The starting design is an 86-residue minibinder that lays its fifth strand against an edge strand of the target, a plasmid stabilization protein from the Patescibacteria group.

Target: MKIVFSQEAERVFLKLAAPIQKKVKKQFLLLDQDFFYPSLYTKKMSGIPNEWEIRIDRHYRASFRKEGDEITIDSLGPHDTGLGKK

Starting design: MSEGERVVEEVYEVLRRYGAIYNPFTNEFEYKDYLFLIDYDVDDDGNIAFLITARKRSTNDAEFMYIVFNSDDVPEVVEEAIKRVQ

Predicted structure:
């Protein structure tokens, strides 16, 4: 599986505090091993083709596109309950 | 020699084959208007993650970052990263 951060996702990642960066890396390791590993809470997004979301922790989510064996990380950020992402 | 060190050596050979110029002061490879940094870290459980980052030389701005968890895939991903900026 190939995992690539888009330009915008990389910019966000680089500004995250070191503990959160470590969680991001760990969750993508789990995703690489098992796309539906329980703690990921992997879900397919409605309304956007091939878009998925996983949980990083209580507050952070990652969204990505999956095309074959390639995953492109589109966004990283806090969960926004009932509203748009920040 | 560790697994991470061996893989990084293989990556340096790939980059040199494409004519990238190594900068020993920054530990980066210069290729056209891009700078590549290849690094790895090992978590507390012994899992290794390879990071292949590219940023634009002229702006020092992020372009993309690959994360690879299988060392056997790293040379291929580096080659793909170079082709992405050709």
């Amino acid at each position: 599986m190939k995992i690539v951060f888009s330009q915008e996702a990389e910019r966000v990642f680089l500004k995250l505090a070191a503990p959160i960066q470590k969680k991001v890396k760990k969750q993508f390791l789990l995703l690489d091993q098992d796309f539906f590993y329980p703690s990921l809470y992997t879900k397919k997004m409605s309304g956007i083709p091939n878009e998925w979301e996983i949980r990083i922790d209580r507050h952070y989510r990652a969204s990505f596109r999956k095309e074959g064996d390639e995953i492109t990380i589109d966004s990283l950020g806090p969960h926004d309950t009932g509203l748009g992402k920040k | 020699m560790s697994e991470g060190e061996r893989v990084v050596e293989e990556v340096y050979e790939v980059l040199r084959r494409y004519g990238a110029i190594y900068n020993p002061f920054t530990n980066e490879f210069e290729y056209k208007d891009y700078l590549f940094l290849i690094d790895y870290d090992v978590d507390d459980d012994g899992n290794i993650a390879f990071l292949i980052t590219a940023r634009k030389r002229s702006t020092n701005d992020a372009e993309f970052m690959y994360i690879v968890f299988n060392s056997d895939d790293v040379p291929e991903v580096v080659e793909e990263a170079i082709k992405r900026v050709q």

The structures and all effects on binding come from computational prediction, and none is measured.

Binder Met65 and Ile67 pair backbones with target Phe5 and Ile3, while binder Phe69 rests against a target helix. Around this core, the binder's Asp41, Asp45, Asp61, Glu76 and Glu80 form salt bridges. Each mutant below alters the best binder so far, which I call the reference.

V77I enlarges a valine in the binder's second helix that has no stable target contact. In silico, affinity declines relative to the reference. Ile77 reaches target Lys2, but binder Glu80 stops packing against that lysine, so the extra bulk may disturb a useful arrangement.

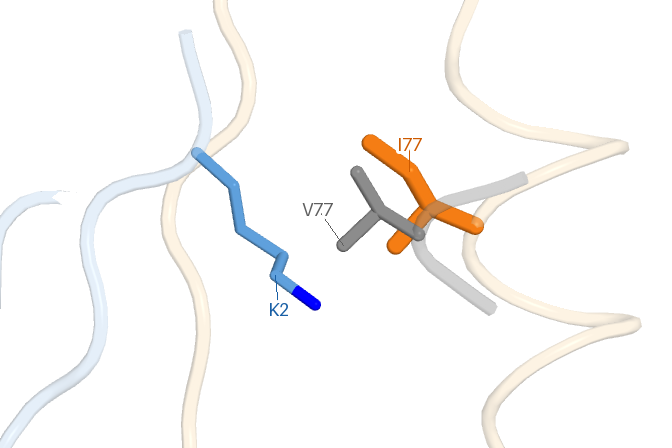
V77I beside target Lys2, with the old side chain gray, the new one orange and the target blue. Here and below, any dashes link polar atoms that lie close in one sampled model; the text follows the consensus of the predictions, so the two can differ.

N47Q lengthens a fourth-strand residue that leans on target Leu29. With this change, predicted binding weakens. Gln47 still meets Leu29, and elsewhere a salt bridge appears and a hydrogen bond disappears, leaving no clear explanation.

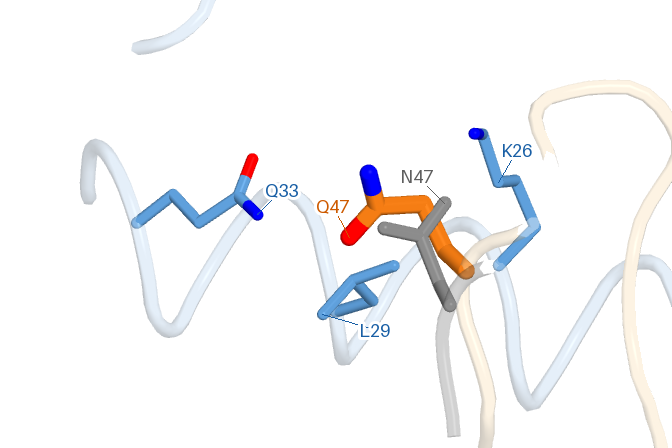
N47Q with target Lys26, Leu29 and Gln33.

A54N+Y66G+I67V changes an alanine that grazes target Glu10 and two fifth-strand residues covering target Val4 and Phe5. Modelled engagement wanes sharply, and no reliable bound arrangement emerges. Smaller side chains and a flexible glycine could undermine strand pairing, though the changes cannot be separated.

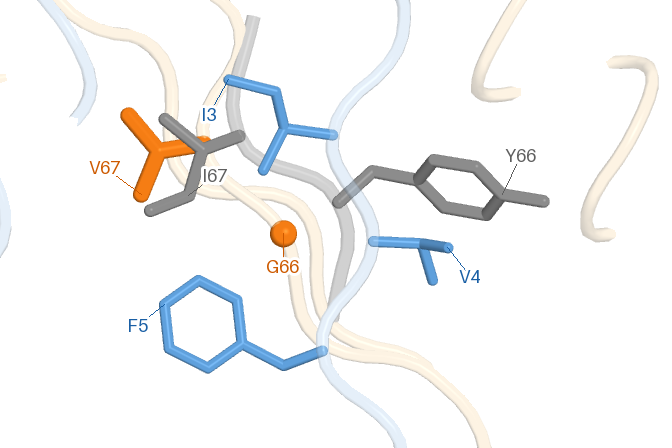
I67V and Y66G overlaid on the reference pose, with target Ile3, Val4 and Phe5.

I67L reshapes the residue that pairs with target Ile3 and lies against Phe5. Recognition is expected to improve, and this becomes the reference. Leu67 keeps both interactions and adds side-chain packing with Ile3. Branching farther from the backbone probably suits this hydrophobic patch.

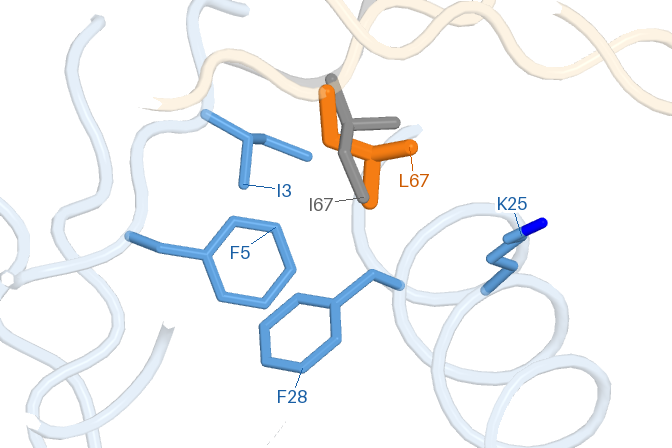
I67L among target Ile3, Phe5, Lys25 and Phe28.

In D45E+F64Y+F69E, the loop aspartate bridges to target Lys26, binder Phe64 skims target Glu10, and binder Phe69 covers target Ile3, Lys25, Phe28, Leu29 and Asp32. Computed affinity falls far below the reference, with no trustworthy pose. A plausible cause is putting a carboxylate against hydrophobic residues and an aspartate.

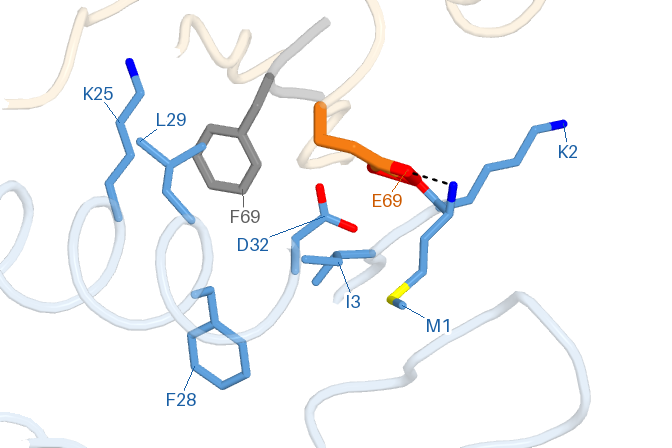
F69E with target residues including Ile3, Phe28, Leu29 and Asp32.

L37R+A49T+F69V changes that same phenylalanine, a third-strand leucine with no lasting target contact, and a fourth-strand alanine just reaching target Lys25. Predicted binding improves, so all three carry forward. Val69 retains target Ile3, Leu29 and Asp32, while binder Leu67 gains target Phe28 and binder Leu51 gains target Lys25. The smaller valine may let its neighbours settle closer, but its contribution is not isolated.

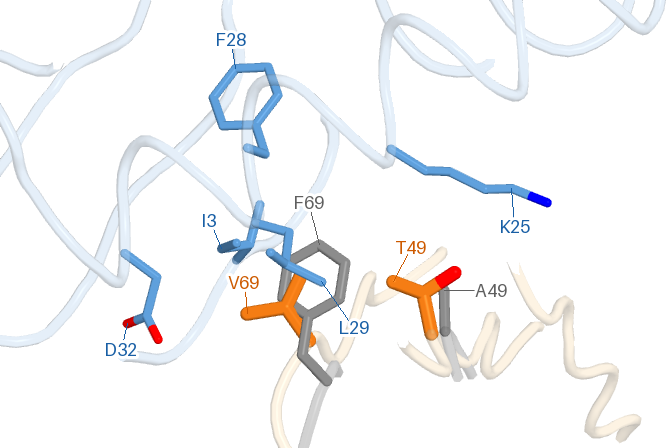
F69V and A49T with target Ile3, Lys25, Phe28, Leu29 and Asp32.

A62L+V69Y+E80K replaces a loop alanine brushing target Gln7 and Glu10, the new valine, and a glutamate paired with target Lys2. Engagement drops steeply in the model. Leu62 meets target Glu10 and Tyr69 hydrogen-bonds to the target helix backbone, yet Lys80 loses target Lys2, binder Leu51 loses its packing, and binder Asp41 loses its bridge to target Lys22. Charge reversal and crowding may outweigh the gains.

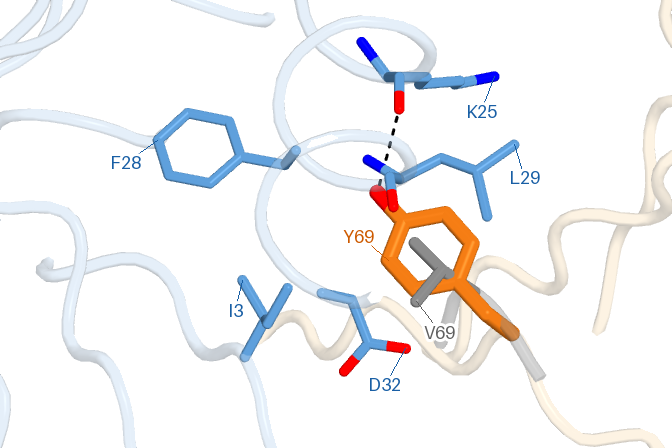
V69Y with target Ile3, Lys25, Phe28, Leu29 and Asp32.

E30S+N47R+V69S alters a second-strand glutamate without a steady target partner and two residues touching target Leu29. Recognition is predicted to deteriorate greatly, and the binder cannot be placed with confidence. Serine presumably gives up hydrophobic contact, while arginine brings positive charge near the target's lysines.

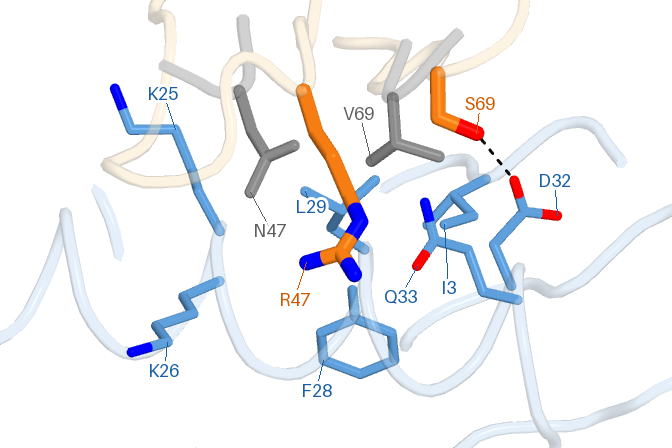
V69S and N47R with target residues including Lys25, Lys26 and Leu29.

K56L+A62S+K83R changes two lysines lacking stable target contacts, plus the alanine beside target Gln7 and Glu10. In silico, affinity rises, making this the reference. Ser62 hydrogen-bonds to Glu10 and, through its backbone, to Gln7. A small hydroxyl seems well suited to this polar spot, although the other changes may contribute.

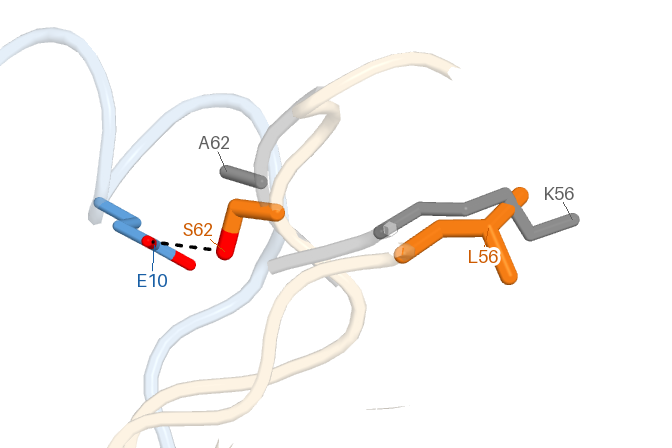
A62S and K56L, shown with target Glu10.

E63S+Y66W+D73L replaces the tyrosine on target Val4 and two acids that graze the target, Glu63 at its Gln7 and Asp73 at its Met1. Modelled binding weakens. Trp66 keeps the Val4 contact and the Ser63 backbone bonds to target Gln7. Binder Arg84 gains a bridge to target Glu70, but binder Glu80 loses its bridge to target Lys2, possibly a poor trade.

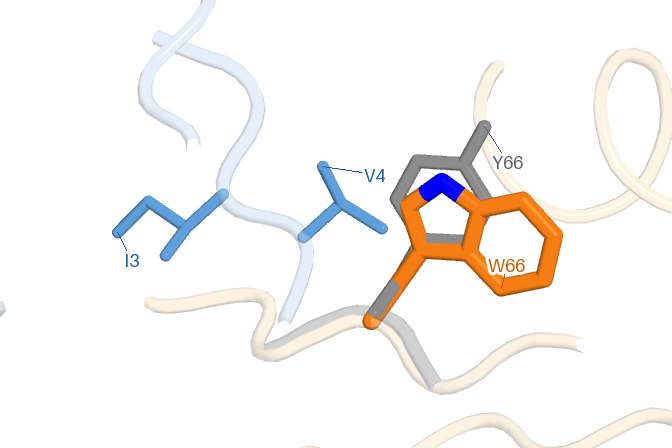
Y66W beside target Ile3 and Val4.

In D43N+F64V+D73G, binder Asp43 bridges from the third strand to target Lys26, while the other two only skim target Glu10 and Met1. Predicted engagement wanes markedly. Neutral Asn43 cannot keep the salt bridge, and binder Asp41, Leu51 and Leu67 also lose interactions. Binder Val69 now pairs with target Met1, suggesting a shifted fit.

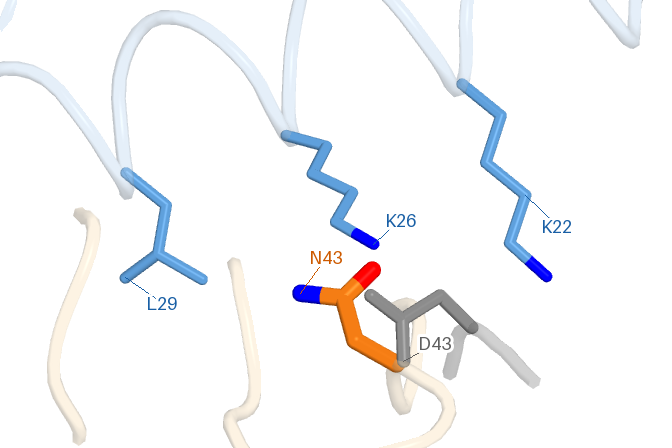
D43N with target Lys22, Lys26 and Leu29.

E63Y+M65Q+E80L changes the glutamates near target Gln7 and Lys2, along with the methionine nestled among target Phe5, Glu10, Phe13 and Leu14. Recognition is expected to deteriorate severely, and no dependable complex results. A polar amide probably suits the methionine's largely hydrophobic site poorly, and leucine cannot form a salt bridge.

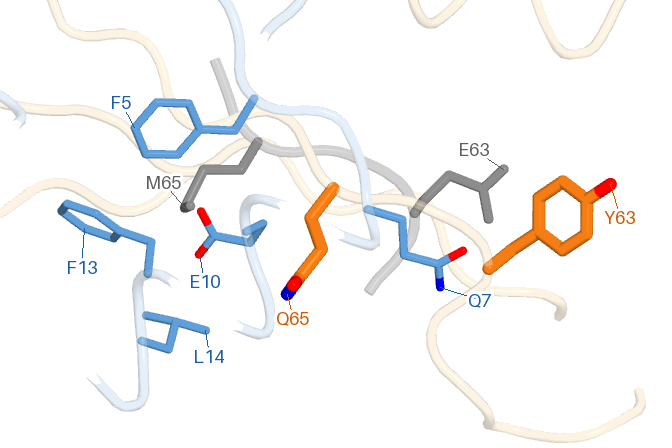
M65Q and E63Y with target Phe5, Gln7, Glu10, Phe13 and Leu14.

T49E+F64L+L67V alters a threonine on target Lys25, the phenylalanine near target Glu10, and the leucine spanning target Ile3, Phe5, Lys25 and Phe28. Computed affinity plunges, leaving the pose uncertain. Valine may be too short here, consistent with the earlier Val67 mutant, though neither tests it alone.

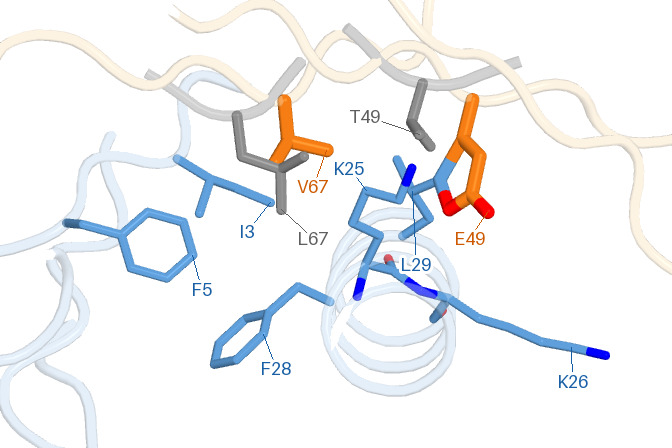
L67V and T49E with target residues including Ile3, Phe5, Lys25 and Phe28.

L51V+E63L+F64W changes a fourth-strand leucine lying on target Lys25 and the two fifth-strand residues brushing target Gln7 and Glu10. Predicted binding is much weaker. Val51 still touches Lys25 and the Leu63 backbone bonds to Gln7. Binder Asp41 loses its bridge to target Lys22, but the contacts hardly explain so large a drop.

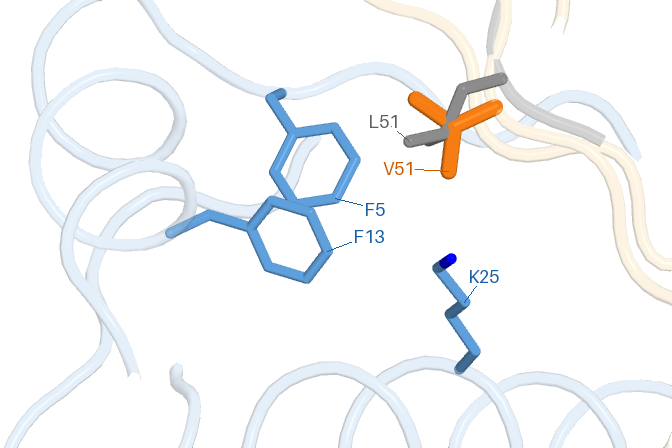
L51V with target Phe5, Phe13 and Lys25.

D43W+E63S+E76R replaces three acids, which respectively bridge to target Lys26, graze target Gln7 and sit near target Asp69. Engagement declines in the model. Trp43 spreads over target Lys22, Lys25, Lys26 and Leu29, but the salt bridge goes, binder Thr49 and Leu51 leave target Lys25, and binder Leu67 leaves target Phe5. The large ring may displace better packing.

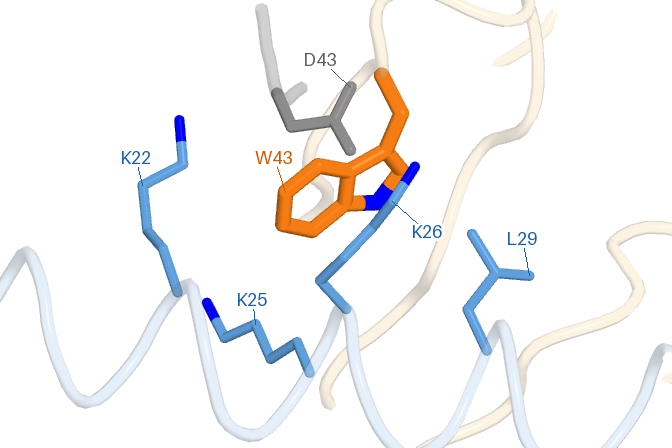
D43W with target Lys22, Lys25, Lys26 and Leu29.

N70K changes a loop asparagine in glancing contact with target Asp32. Recognition is predicted to continue essentially unaltered, so the reference stays. Lys70 forms a salt bridge with Asp32, whose benefit may be offset by the cost of shedding water and ordering a flexible side chain.

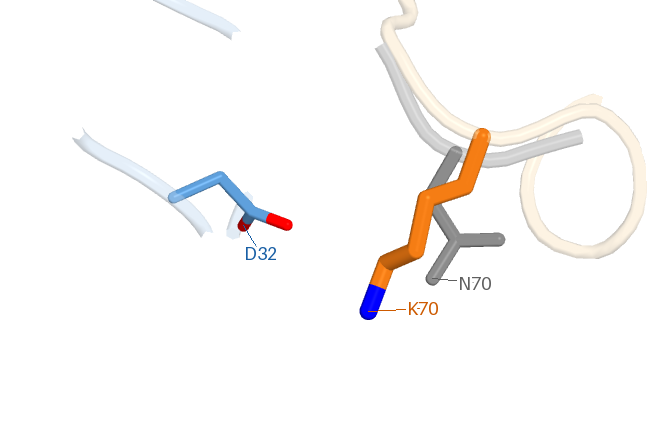
N70K beside target Asp32.

The best design carries L37R+A49T+K56L+A62S+I67L+F69V+K83R and is predicted to bind far better than the start.

Final design: MSEGERVVEEVYEVLRRYGAIYNPFTNEFEYKDYLFRIDYDVDDDGNITFLITARLRSTNDSEFMYLVVNSDDVPEVVEEAIRRVQ

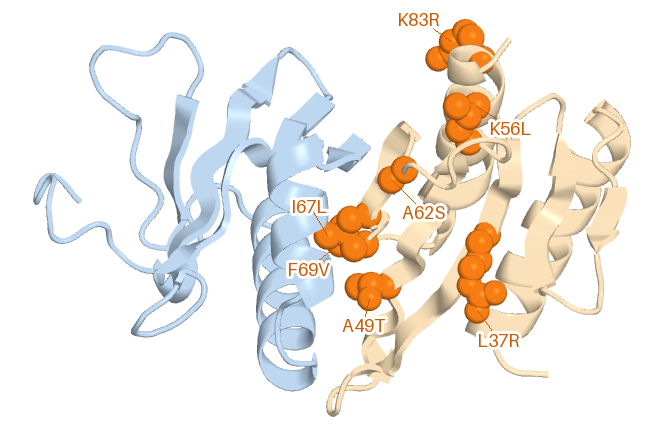
The final complex, with the target pale blue, the binder pale orange and side chains that differ from the start as orange spheres.

For this target, the predictions favor a binder strand paired with target Ile3 and Phe5, carrying hydrophobic Met65 and Leu67 with an aromatic residue between them. Leu67 is the only gain shown by a lone change. Combined changes also point to a compact hydrophobe at binder position 69, a small hydrogen-bonding residue at 62, and leucine at 51. Around that core, the predictions favor acids at binder positions 41, 43, 45 and 80, facing target Lys22, Lys25, Lys26 and Lys2. They argue against removing those charges, shortening binder residue 67, lengthening 47, making 65 or 69 polar, or adding bulk that wins contacts at the expense of existing packing.